# Fitting a minibinder to a helical DUF2524 protein

The binding site on this target, a DUF2524 family protein from Paenibacillus, poses a problem of mixed chemistry. Its helices present acidic side chains alongside leucines, a phenylalanine, histidines and arginines. A binder has to cover the nonpolar surface without stranding charged groups away from water or a partner.

Target sequence: MKNHLQEIASELDNTANFIEAAVETLSDIEIEFGHLREGMDTAVFRGEQQFYYREHHRQVRLLSHLMRHVLDELRGSSEKASELTQTLFKTVREESEATSA

Starting minibinder, 86 residues: RRRRRDFRRLLRRLRASGGRAARRMARLFRIFFELFLPSGNERYFRLFLRLARRRLRRAARTDPEQAALYRAVRRAATRLYREARR

Structure prediction before any mutation:
Amino acid sequence: MKNHLQEIASELDNTANFIEAAVETLSDIEIEFGHLREGMDTAVFRGEQQFYYREHHRQVRLLSHLMRHVLDELRGSSEKASELTQTLFKTVREESEATSA
Amino acid sequence: RRRRRDFRRLLRRLRASGGRAARRMARLFRIFFELFLPSGNERYFRLFLRLARRRLRRAARTDPEQAALYRAVRRAATRLYREARR
Repeated sequence: MKNHLQEIASELDNTANFIEAAVETLSDIEIEFGHLREGMDTAVFRGEQQFYYREHHRQVRLLSHLMRHVLDELRGSSEKASELTQTLFKTVREESEATSA
Repeated sequence: RRRRRDFRRLLRRLRASGGRAARRMARLFRIFFELFLPSGNERYFRLFLRLARRRLRRAARTDPEQAALYRAVRRAATRLYREARR
């Protein structure tokens, strides 16, 4: 029983670390979107947008993939956390019932 | 070229090394390789390095074989980036 609770705790720690990594990636996305917007603004101001379009389009594609990656990671972490919480409550309840019987 | 083939082989190994997180990260690194690393774009190479470092740090705690794969991927990407910049 104690080893089972330790396994749940370890998996929750792992899930929290996935969330931390996803948040750091979201911060990276925000920064790079800022740079992309500034670059696009400059190109339009100078009338150079045709020259930079392929480069800017590649950047949009990368940032779109990063956003999808973050979303998928957060969805998976949320699902895992819910599963671990339910397992924890079940484990604690079963331990109490066994001790009382 | 041989280095590009070796890099793609490393990404396939990384994809196979773990669950969903490793598969997603390997796909993302492939996109970096296809769109940015050959261009020599420093900002996106630094972004790649940050992502690889975060995954390496995490793997180092729990999965030494996966950590070795992230180190190899980082090293191979750096070589490709430096070739692109010359």

Every structure here, and every gain, loss or tie, is a computational estimate rather than a measurement. Each trial modifies the current lead, the best design so far, and is compared with it.

## Trial 1: R54→G

For R54→G, the predicted outcome is a loss of affinity. Binder R54, in helix 3, forms salt bridges with target E24 and D28, and with glycine there the complex cannot be modelled reliably. Glycine removes the charge and tends to loosen a helix, and either effect could contribute.

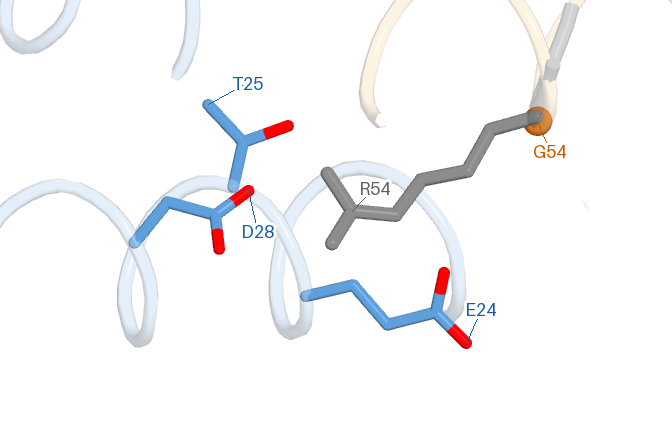
R54→G laid onto the earlier pose, with the old side chain in gray, the new residue in orange and target E24, T25 and D28 in blue. These views use one predicted model apiece and draw its polar contacts as dashes; the description keeps to bonds found in a majority of the models.

## Trial 2: R55→E

R55→E gives a predicted better binder, which becomes the current lead. The arginine in helix 3 pairs with target E73. The glutamate instead lies against target H69 and hydrogen bonds to it, despite the like charge of E73 nearby.

The whole binder also shifts: its Y44 gives up a hydrogen bond to target Q59 and reaches target E32 and L63. The benefit may come from this new seating as much as from the glutamate's own contacts.

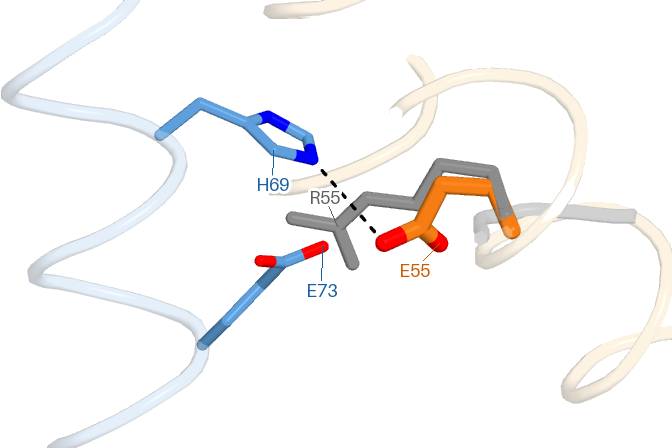
R55→E near target H69 and E73, with the old binder laid onto the new pose.

## Trial 3: R54→K

Given R54→K, the variant is expected to fall far short of the current lead. In the shifted pose, binder R54 rests on target F18, hydrogen bonds to T25 and pairs with E73. Lysine yields no dependable pose. Positive charge alone therefore seems insufficient, perhaps because lysine lacks arginine's reach and its flat guanidinium group, which donates hydrogen bonds in several directions.

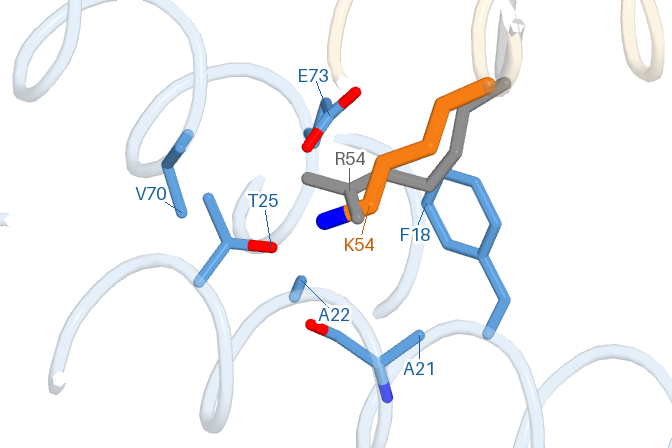
R54→K laid onto the earlier pose, among target F18, A21, A22, T25, V70 and E73.

## Trial 4: A21→N + L28→Q + R43→K

One would expect A21→N + L28→Q + R43→K to weaken binding. In helix 2, position 21 loses a marginal contact with target H69, while position 28 leaves target H65 and L66 to hydrogen bond with H69. In helix 3, K43 still touches target E32 but lacks the arginine's salt bridge. Losing nonpolar contact or that ion pair could explain the result, but the changes are not tested separately.

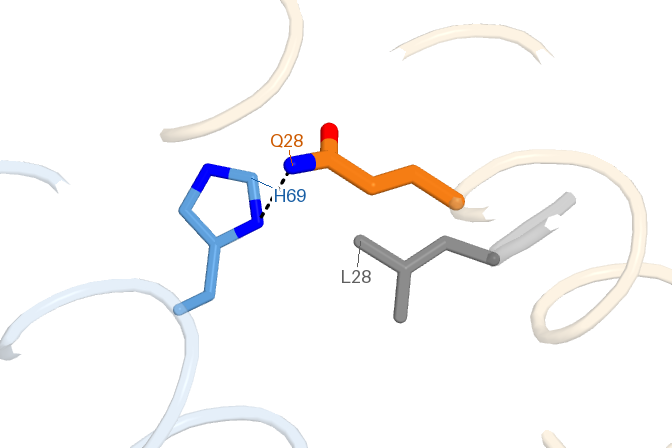
L28→Q beside target H69, with the old binder laid onto the new pose.

## Trial 5: D6→A

For D6→A, the prediction is essentially unchanged affinity. Position 6, in binder helix 1, makes no lasting contact with the target as either residue, which fits a neutral result. The current lead keeps D6.

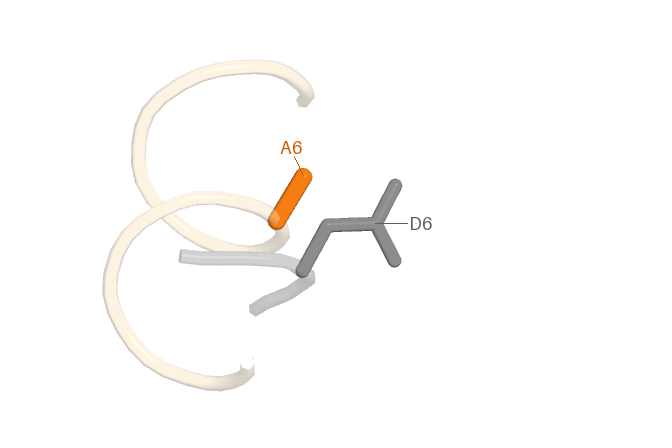
D6→A, with no target residue close enough to draw.

## Trial 6: A21→L + R43→E + R54→E

A21→L + R43→E + R54→E is modelled as a far poorer binder, with no convincing placement on the target. Binder A21 only grazes target H69, but R43 and R54 pair with target E32 and E73, respectively. Reversing their charges plausibly turns attraction into repulsion, though no single change can be blamed.

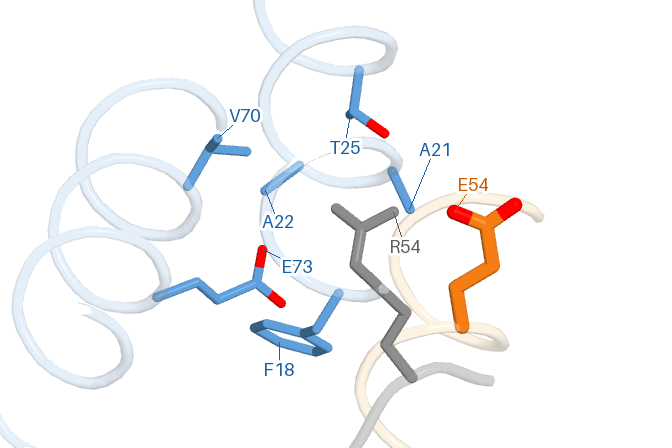
R54→E laid onto the earlier pose, near target F18, T25 and E73.

## Trial 7: E55→P

With E55→P, the variant is expected to trail the current lead by a wide margin. The glutamate's hydrogen bond to target H69 is no longer possible, and no reliable complex emerges. Proline also lacks a backbone amide hydrogen, so it may distort helix 3 right beside binder R54.

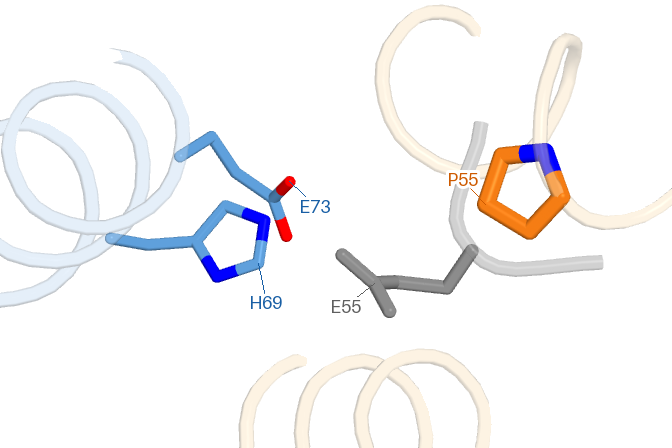
E55→P near target H69 and E73.

## Trial 8: F36→V

One would expect the F36→V variant to bind more tightly, and it becomes the current lead. By this stage binder F36, in helix 2, has no stable target contact, whereas valine sits against target L62. Binder L35 also gains contact with target R61 and L62, and binder R27 pairs with target D72, although some contacts with target H65 and H69 disappear. The smaller side chain may let this end of the helix settle more snugly.

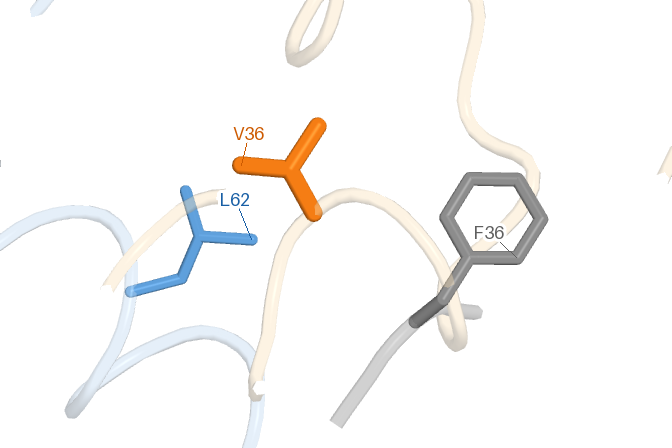
F36→V beside target L62, with the old binder laid onto the new pose.

## Trial 9: L35→Q

For L35→Q, the predicted outcome is a large loss of affinity. The leucine lies against target R61 and L62. Glutamine keeps touching L62 and hydrogen bonds to its backbone and to target H65, while binder R58 loses its salt bridge to target E73. The new hydrogen bonds probably fail to repay the cost of taking an amide out of water.

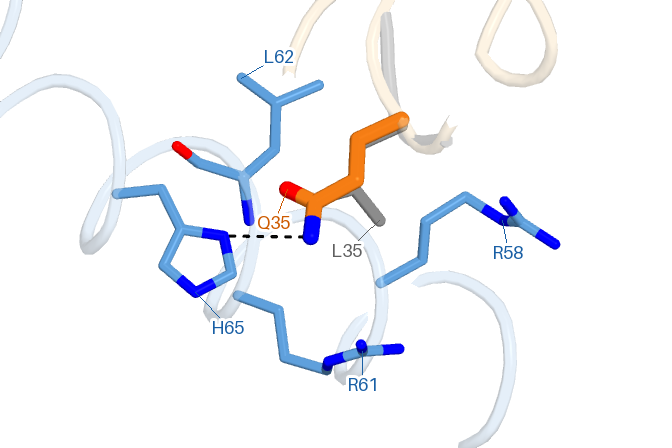
L35→Q among target R58, R61, L62 and H65.

## Trial 10: A22→G + R27→Q + R61→Q

A22→G + R27→Q + R61→Q gives a predicted better binder, and all three changes enter the current lead. In helix 2, position 22 stays off the target, and position 27 trades its salt bridge with target D72 for a glancing contact with H65. In helix 3, position 61 gives up a salt bridge with target E11, hydrogen bonds to N14 and stays against F18.

Some salt bridges thus appear dispensable. The contacts do not reveal which change brings the gain.

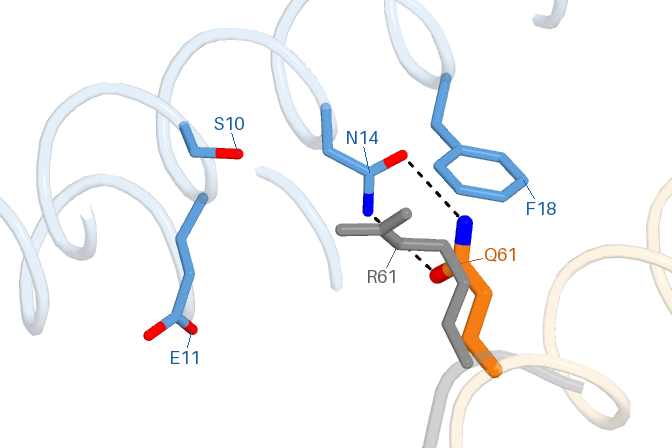
R61→Q near target S10, E11, N14 and F18.

## Trial 11: L51→F

Given L51→F, the variant is expected to fall well below the current lead. Binder L51, in helix 3, nestles against target T25, L66 and H69. Phenylalanine keeps these and adds I29 and V70, but binder R20 loses its salt bridge to target E79 and binder Y44 leaves target L63. The larger ring may act as a wedge, gaining local contact at the expense of the wider fit.

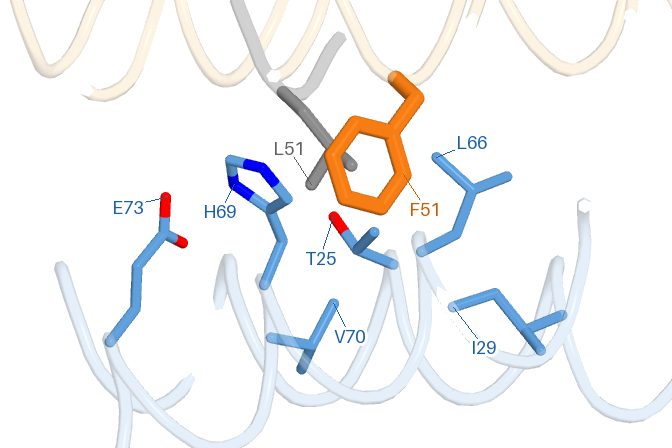
L51→F among target T25, I29, L66, H69 and V70.

## Trial 12: R24→A

One would expect the R24→A variant to bind far more weakly. Binder R24, in helix 2, lies along target H69 and D72 and forms a salt bridge with the latter. Alanine scarcely reaches H69, and the distant binder Q61 loses target N14 and F18. The arginine seems to help hold the whole binder in position.

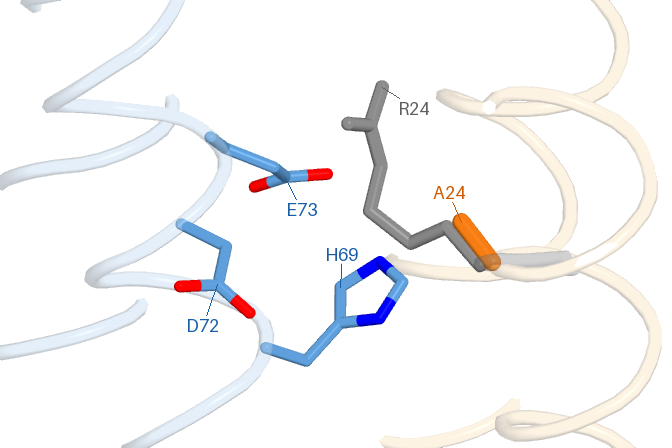
R24→A near target H69, D72 and E73.

## Trial 13: R58→V

For R58→V in binder helix 3, the prediction is a steep drop in affinity. Both side chains touch target F18, but only arginine also pairs with target E73. The bridge from binder R20 to target E79 goes too. Nonpolar contact alone appears inadequate here.

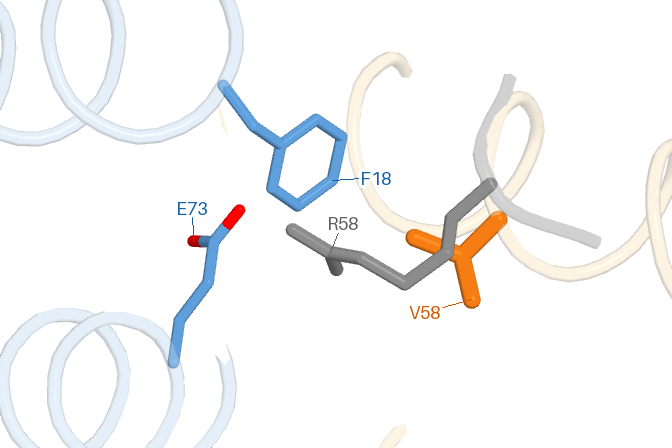
R58→V beside target F18 and E73.

## Trial 14: L35→Q + R58→V + T62→V

L35→Q + R58→V + T62→V is computed to be a much poorer binder. The pose shifts, and position 62 in helix 3, previously unengaged, meets target N14 and F18. However, binder Q35 lacks the contact with target R61, and V58 cannot pair with target E73. Each of those two changes is harmful alone, so this trial says little about T62→V itself.

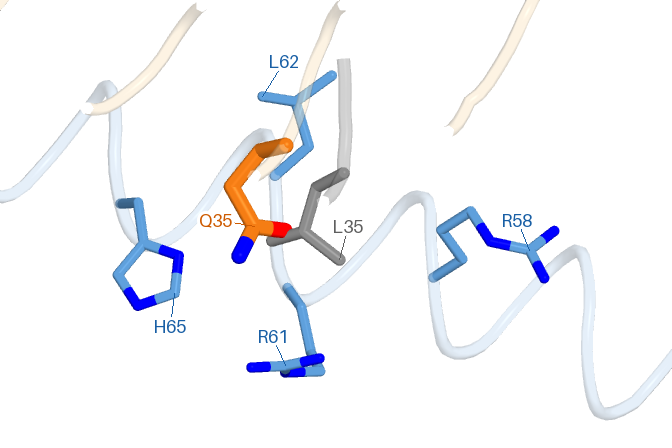
L35→Q in the combined variant, near target R58, R61, L62 and H65.

## Trial 15: L35→Q + Q61→R + T78→R

With L35→Q + Q61→R + T78→R, binding is expected to fall far short of the current lead's. Binder Q35 again hydrogen bonds to target H65 and the L62 backbone. Binder R61 regains target E11 but leaves F18, and position 78, in helix 4, remains out of contact. L35→Q could account for the loss, and the added arginines do not rescue it.

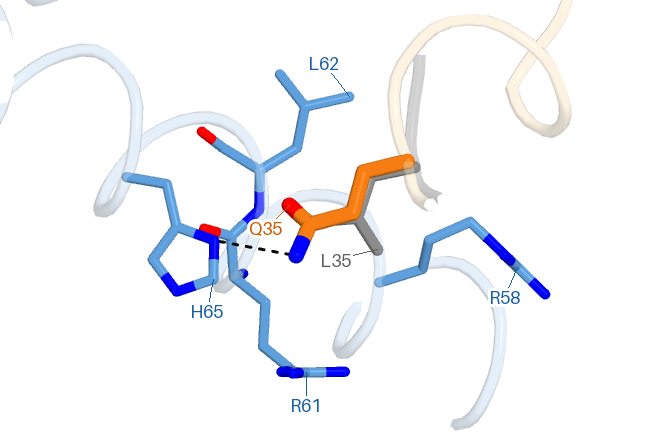
L35→Q in this variant, with target R58, R61, L62 and H65.

## Trial 16: V36→I

One would expect the V36→I variant to bind about as tightly as the current lead. Isoleucine touches target L62 as valine does, and binder Y44 gains a hydrogen bond to target Q59 without evident benefit. The position seems to accept either branched aliphatic side chain, and valine stays.

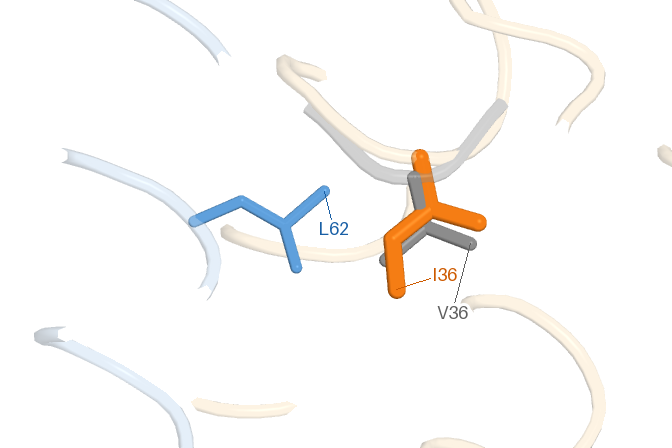
V36→I beside target L62.

## Trial 17: R20→Y + I31→V + S39→A

For R20→Y + I31→V + S39→A, all in helix 2, the predicted outcome is a large loss of affinity. Binder R20 bridges to target D72 and E79, whereas tyrosine finds no steady partner. V31 preserves the contact with target H65, and A39 just brushes target R58 and L62. The lost ion pairs, including that of binder R24 with target D72, are a plausible cause, though no change is isolated.

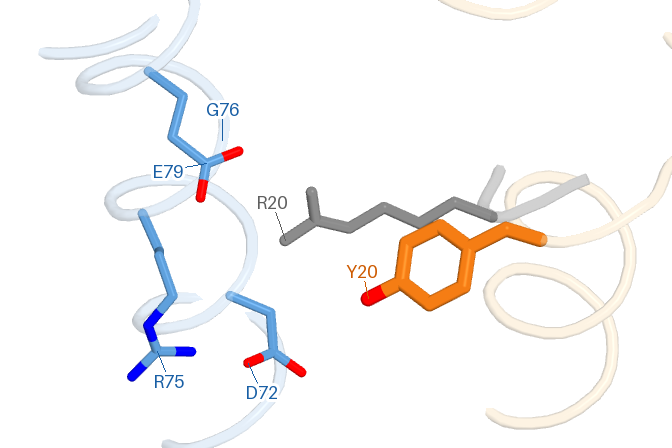
R20→Y near target D72, R75, G76 and E79.

## The resulting design

The best design is the one from trial 10, carrying A22→G + R27→Q + F36→V + R55→E + R61→Q. It is predicted to bind far better than the starting design, and its interface is modelled with confidence.

Final sequence: RRRRRDFRRLLRRLRASGGRAGRRMAQLFRIFFELVLPSGNERYFRLFLRLARRELRRAAQTDPEQAALYRAVRRAATRLYREARR

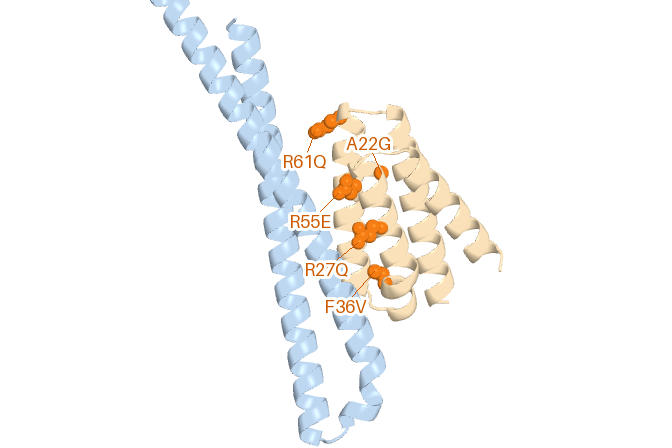
The whole final complex, with the target pale blue, the binder pale orange and side chains that differ from the start as orange spheres.

## What this target wants

The predictions favor arginines that combine packing with ion pairing: binder R24 at target H69 and D72, and binder R54 and R58 at target F18 and E73. Binder R20, R43 and R50 also pair with target acids, though none is tested alone. Positive charge is not preferred everywhere, since glutamate does better than arginine at binder position 55, beside target H69.

On the nonpolar surface, they favor aliphatic side chains of moderate size: leucine at binder position 35 and valine or isoleucine at 36 against target L62, and leucine at 51 against target T25, L66 and H69. Binder L28, I31, Y44 and L47 extend this packing.

They argue against glutamine at binder position 35, phenylalanine at 36 or 51, proline at 55, and short nonpolar replacements for R24 or R58. At position 54 they favor keeping arginine, for which even lysine is a poor substitute.